Student: The target is Toxin RelE3: MATVVYSARALDHLEQAFAFLRRENPRAARESVVAIRSAATLLAAHPLAGRRLHGDIRELVISFGQTGYVALYRFVPARQEIRILAIRHQRELHYRP

The starting nanobody is: QVQLVESGGGSVQAGGSLRLSCAASGSISSLKVLAWFRQAPGKGREGVAVIFLIPGYTDAVKGRFTISQDNAKNTLYLQMNSLKPEDTAMYYCAASKSLRITSPFLGKGDFDYWGQGTQVTVSS

Co-folded model of the target and the binder:
């Protein structure tokens, strides 16, 4: 299984998104932390699960409740590492009734 | 450059409480992930509680233990209530400046800085 490592930039993005989400929806903010660990477990077992964007950069949607995070990452096979490069919050993922 | 020193361990009877402290030599606010681990005799070191954005706990201690931090005092705490004999272990505080995930909950490989430990003994 690969190790998931967050870049300093991605960690800053996550902290900012969490702070915003906590003010708007404290329940969703708590769920997001669980979802982050679940997504890391998924990527550790399936490094190529995310959608390829270009080169070795991939995108993974991490859903929780009615919202989610979008993570950009790369898999580095030689080191068995998944490097999370950026994260953004997506206020609404799935509503088009 | 971060040194961690635990204190507050000791012996108590089952049902008792203890509060562990972990003093940091550097600024605790610059550390992104803070955790407590424990190691019972003959067992591996296991994660107990973590602060990353919010507190998290293993099922074995959820509802009994509370992890917290005081950035002004540069200290991490573990409040342990309703102690059981199976909580007997050496307790270690751990910290990291980055987020690294090597196991489904807490892995030793997730952390760069470790204290020397404080013993907790719970008698029946």

All structures and binding effects here are computed predictions, not measurements.

The first trial is p.Leu53Trp + p.Ile54Gln, in the binder's CDR2. Leu53 rests against the target's Glu15, Phe18 and Val33, and Ile54 against its Phe18, Arg30 and Val33. What happens?

Tutor: A large predicted loss, and the model cannot place the binder reliably. This partly hydrophobic helical surface may not accept tryptophan's bulk, glutamine's polarity, or both.

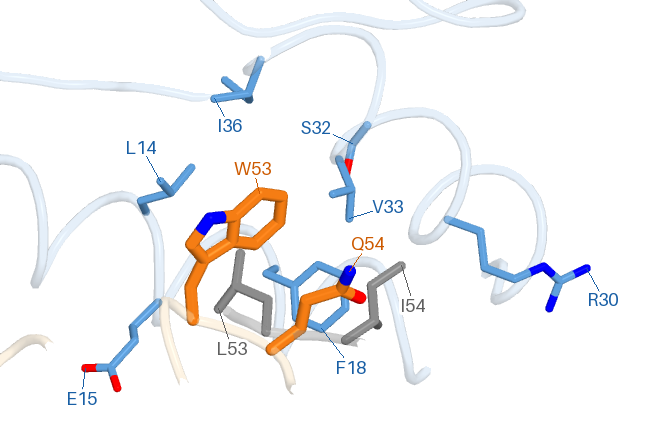
Close-up of p.Leu53Trp + p.Ile54Gln, with old side chains gray, new ones orange and target residues, including Phe18 and Val33, blue. Each close-up shows one of several predicted models, with close polar atoms joined by dashes; the description keeps to bonds found in a majority of the models.

Student: What about p.Ile54Met + p.Ile101Thr? Ile54 has those same contacts, while Ile101 in CDR3 makes a backbone hydrogen bond with target Val4 and touches target Ala40.

Tutor: It scores below the starting design. Met54 loses target Phe18, and Thr101 only grazes Val4. Binder Lys32 gains a salt bridge to target Asp12, but Phe105 loses its backbone bond to target Arg37. Poorer packing or lost backbone pairing could be responsible.

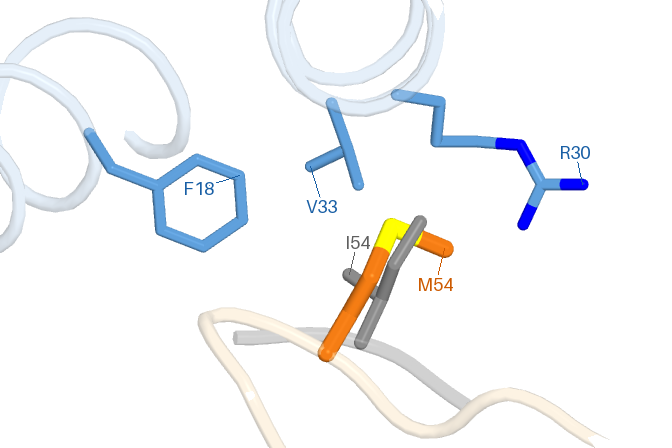
The change p.Ile54Met beside target Phe18, Arg30 and Val33.

Student: And p.Gly56Ser + p.Leu99Val + p.Thr102Ser? Gly56 has no stable contact, Leu99 pairs backbones with target Tyr6 and touches Tyr6 and Leu11, and Thr102 touches target Thr3.

Tutor: This is predicted to improve binding and becomes the incumbent, the design that further changes build on. Ser56 hydrogen-bonds to target Arg37, although Phe105 loses its bond there. Val99 and Ser102 preserve the old contacts. The added hydroxyl at 56 may help, but no change is tested alone.

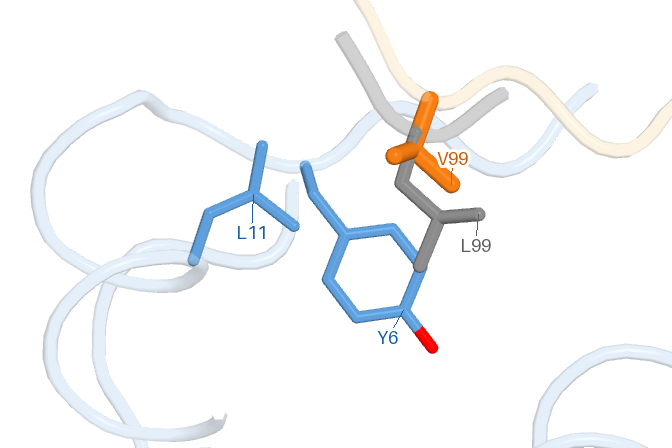
The change p.Leu99Val beside target Tyr6 and Leu11.

Student: Next is p.Phe52Leu + p.Leu53Asn. In the incumbent, Phe52 touches target Leu11, and Leu53 meets target Leu14, Phe18 and Val33.

Tutor: It is predicted to be very harmful, leaving no trustworthy pose. Shrinking one hydrophobic side chain and making its neighbor polar probably covers these nonpolar residues poorly.

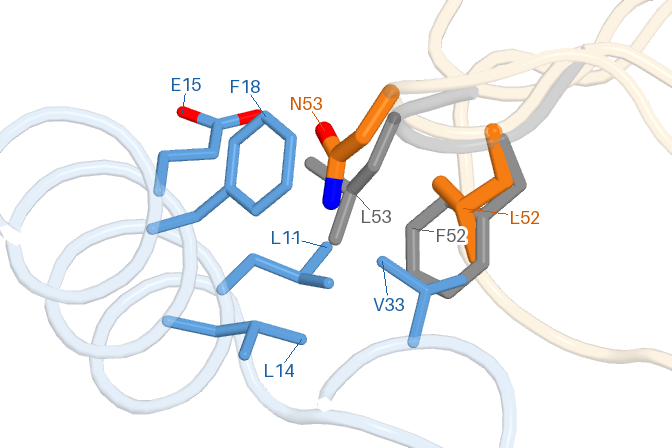
The p.Phe52Leu + p.Leu53Asn variant laid onto the earlier pose, near target Leu11, Leu14 and Phe18.

Student: How about p.Val99Thr + p.Arg100Asn? Val99 contacts target Tyr6 and Leu11. Arg100 lies against target Thr3 and Val5 and forms a salt bridge with Glu81.

Tutor: It scores far below the incumbent. The binder shifts, Thr99 only brushes Tyr6, and Asn100 holds nothing steadily. Binder Ile101 and Ser102 also release target Val4 and Thr3. Added polarity at 99, or lost reach and charge at 100, may loosen CDR3 from the target strand.

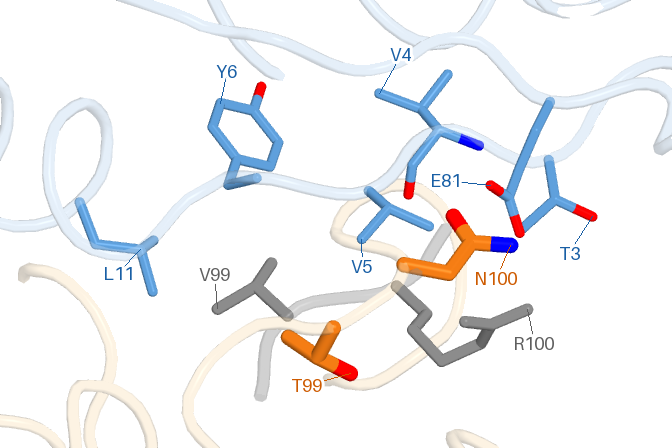
The changes p.Val99Thr + p.Arg100Asn near target Val5, Tyr6 and Glu81.

Student: What of p.Ile54Val + p.Arg100Gly + p.Ser102Glu? Ile54 covers target Phe18, Arg30 and Val33, Arg100 reaches target Thr3, Val5 and Glu81, and Ser102 also touches Thr3.

Tutor: Binding is predicted to be severely impaired, and no reliable arrangement emerges. Two contacting side chains are shortened or removed while a negative charge is added, and any of these could contribute.

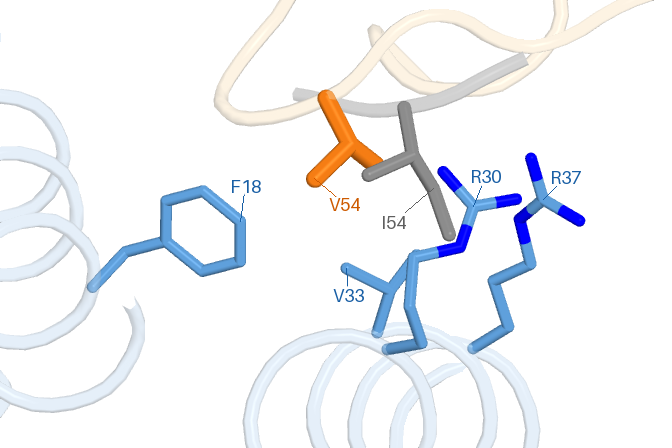
The change p.Ile54Val near target Phe18, Arg30 and Val33.

Student: Then p.Leu53Tyr + p.Ser102Tyr, where Leu53 meets target Leu14, Phe18 and Val33, and Ser102 meets target Thr3?

Tutor: By the model, this is much less likely to bind, and its placement is uncertain. An aromatic ring may be too large for either site.

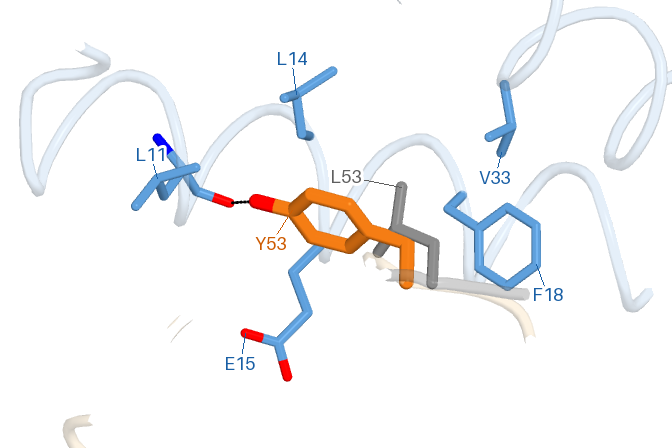
The change p.Leu53Tyr among target Leu14, Phe18 and Val33.

Student: And p.Leu31Phe + p.Phe111Leu? Neither original residue, in CDR1 and CDR3 respectively, contacts the target steadily.

Tutor: A predicted gain, so both changes are kept. Neither new residue makes a stable contact, though binder Lys32 now packs against target Glu15. The loops may settle differently, but the contacts do not establish why it helps.

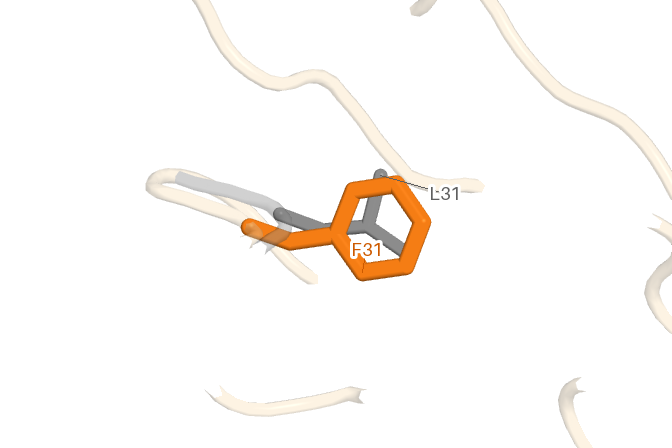
The change p.Leu31Phe, with no target residue close enough to draw.

Student: What about p.Lys32Leu + p.Phe52Met? Lys32 has that packing and a salt bridge with target Glu15, and Phe52 touches target Leu11.

Tutor: It scores far below the incumbent, with no dependable pose. Leucine cannot form the salt bridge and methionine lacks the rigid ring, so either could be costly.

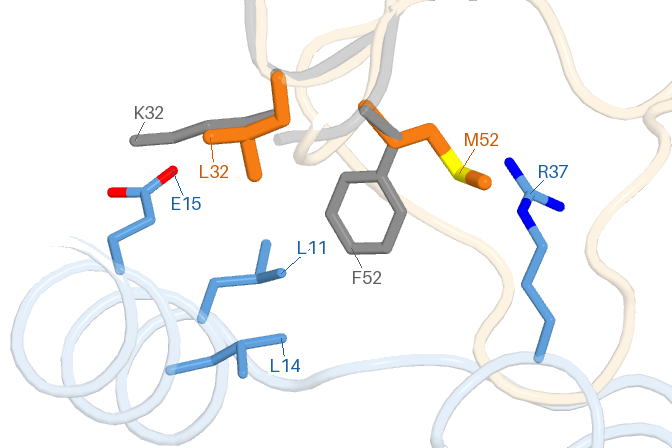
The p.Lys32Leu + p.Phe52Met variant laid onto the earlier pose, near target Leu11 and Glu15.

Student: Next comes p.Leu53Val + p.Arg100Tyr + p.Phe105Asn. Leu53 meets target Leu14, Phe18 and Val33, Arg100 touches target Val5, and Phe105 again has its backbone bond to target Arg37.

Tutor: A large predicted loss. Val53 keeps its partners and adds target Glu15, but Asn105 loses contact and the pose moves. Tyr100 takes over Val99's backbone bond to target Tyr6 and touches Leu11, while Ile101 and Ser102 lose their strand contacts. CDR3 appears to slip by one residue, which new contacts from binder Lys32 and Phe52 seemingly cannot offset.

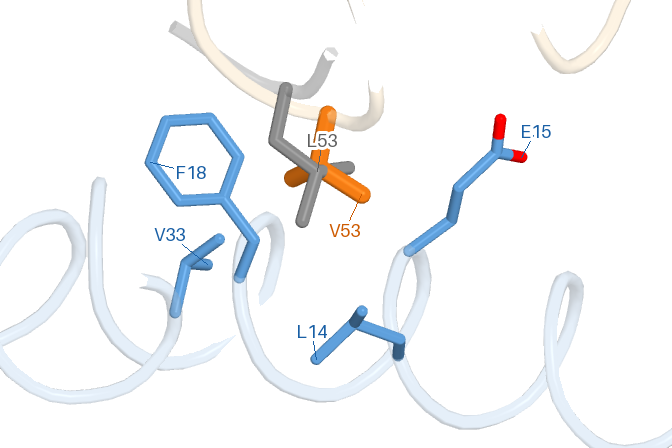
The change p.Leu53Val beside target Leu14, Glu15, Phe18 and Val33.

Student: How does p.Arg100Ser + p.Pro104Leu fare? Arg100 rests on target Val5, and Pro104 has no regular partner.

Tutor: It is predicted to be very harmful, and the model finds no convincing placement. Losing arginine's packing or proline's restraint on the loop might explain it.

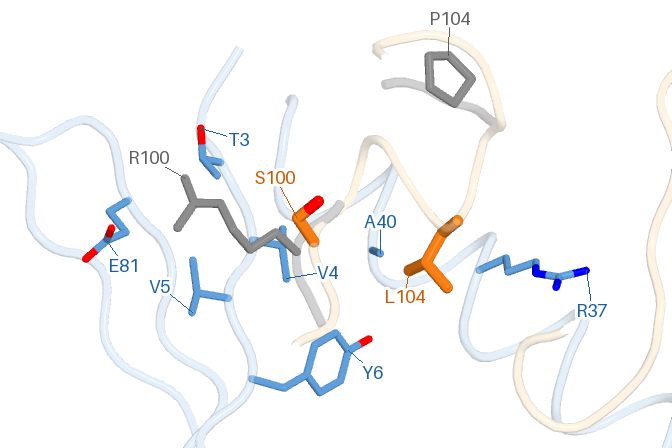
The changes p.Arg100Ser + p.Pro104Leu near target Val5, Arg37 and Glu81.

Student: And p.Ile54Gly + p.Arg100Tyr? Ile54 lies on target Phe18, Arg30 and Val33, and Arg100 on target Val5.

Tutor: It scores far below the incumbent, with no pose firm enough to interpret. Glycine removes a hydrophobic side chain, and tyrosine may again disturb strand pairing.

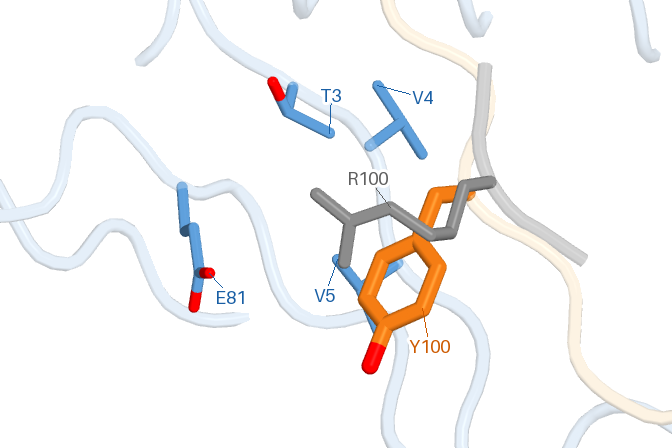
The change p.Arg100Tyr near target Thr3, Val5 and Glu81.

Student: What about p.Val33Leu + p.Ser103Gly? The binder's own Val33 and Ser103 have no stable target contacts.

Tutor: The pair is predicted to be helpful and joins the incumbent. Neither new residue holds the target, but binder Phe52 gains contact with target Tyr6. An indirect effect on loop shape is plausible.

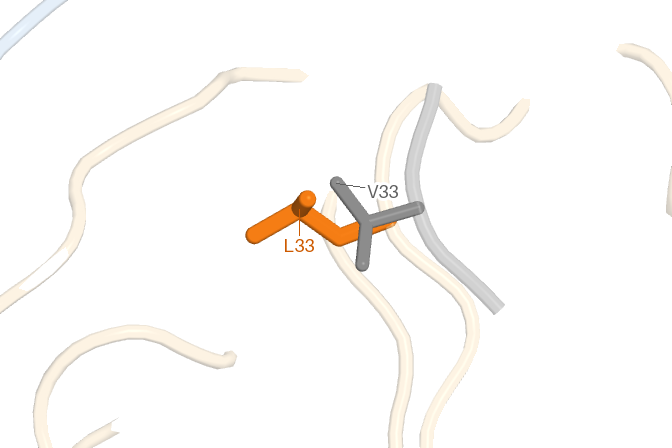
The binder change p.Val33Leu, with no target residue near enough to show.

Student: Then p.Phe52Trp + p.Ser102Asn? Phe52 now touches target Tyr6, Leu11 and Leu14, and Ser102 hydrogen-bonds to target Thr3.

Tutor: This is predicted to impair binding greatly. Trp52 retains Tyr6 and Leu14 but loses Leu11, and Asn102 scarcely meets Thr3. The larger side chains probably fit less well at one or both sites.

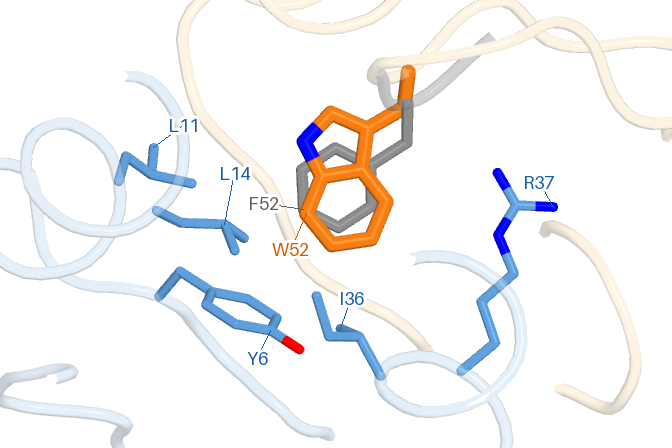
The change p.Phe52Trp beside target Tyr6, Leu11 and Leu14.

Student: How about p.Ile54Val + p.Pro55Ile? Ile54 still covers target Phe18, Arg30 and Val33, while Pro55 has no steady partner.

Tutor: A large predicted loss. Val54 no longer reaches Arg30, Ile55 adds no lasting contact, and binder Phe52 loses target Tyr6 and Leu14. The shorter side chain or the missing proline may reshape CDR2.

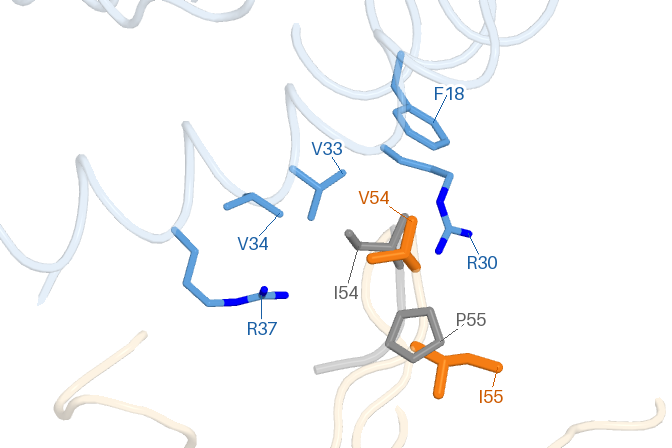
The changes p.Ile54Val + p.Pro55Ile near target Phe18, Arg30 and Val33.

Student: And p.Lys32Tyr + p.Val50Ile? Lys32 packs and forms a salt bridge with target Glu15, and Val50 just brushes target Arg37.

Tutor: By the model, it is less likely to bind. Tyr32 touches target Leu11 and Glu15, replacing the salt bridge with a hydrogen bond. Ile50 has no stable contact, and binder Phe52 loses target Leu14. A neutral donor may suit Glu15 less well than a positive charge.

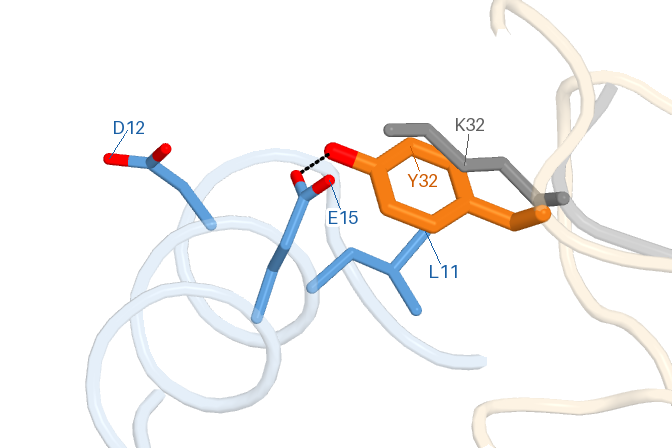
The change p.Lys32Tyr beside target Leu11, Asp12 and Glu15.

Student: Which design comes out best overall?

Tutor: The one carrying p.Leu31Phe + p.Val33Leu + p.Gly56Ser + p.Leu99Val + p.Thr102Ser + p.Ser103Gly + p.Phe111Leu. It scores far above the start and has a confidently predicted interface.

Its sequence is: QVQLVESGGGSVQAGGSLRLSCAASGSISSFKLLAWFRQAPGKGREGVAVIFLIPSYTDAVKGRFTISQDNAKNTLYLQMNSLKPEDTAMYYCAASKSVRISGPFLGKGDLDYWGQGTQVTVSS

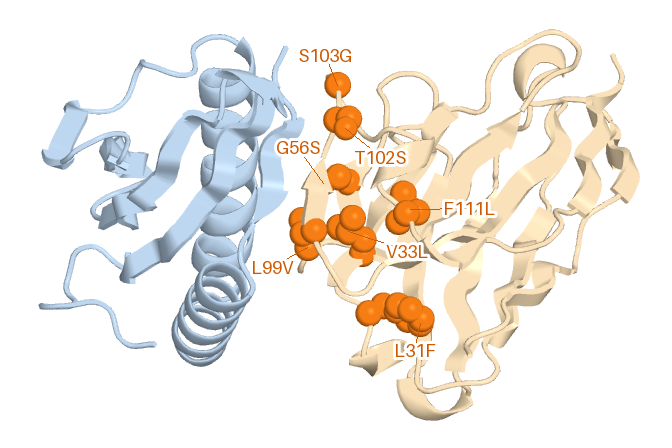
The whole final complex, with the target pale blue, the binder pale orange and side chains that differ from the start as orange spheres.

Student: So what does this target want from a binder?

Tutor: The predictions favor hydrophobic cover for its helices: binder Phe52 on target Leu11, Leu14 and nearby Tyr6, with Leu53 and Ile54 around target Phe18 and Val33. Alongside, they favor a positive Lys32 facing target Glu15.

They also favor CDR3 running along the target's first strand, with nonpolar Val99 and Ile101 pairing backbones with target Tyr6 and Val4. The long, positive Arg100 spans target Thr3 and Val5 to reach Glu81, and the small Ser102 hydrogen-bonds to Thr3.

The predicted gains come from conservative changes at the interface and changes at positions without steady contacts. Since changes always come in groups, single-position rules remain inferences. Still, the predictions argue against resizing residues 52 to 54 or making them polar, removing the charge at 32 or 100, putting large side chains at 102, and possibly replacing Pro55 or Pro104.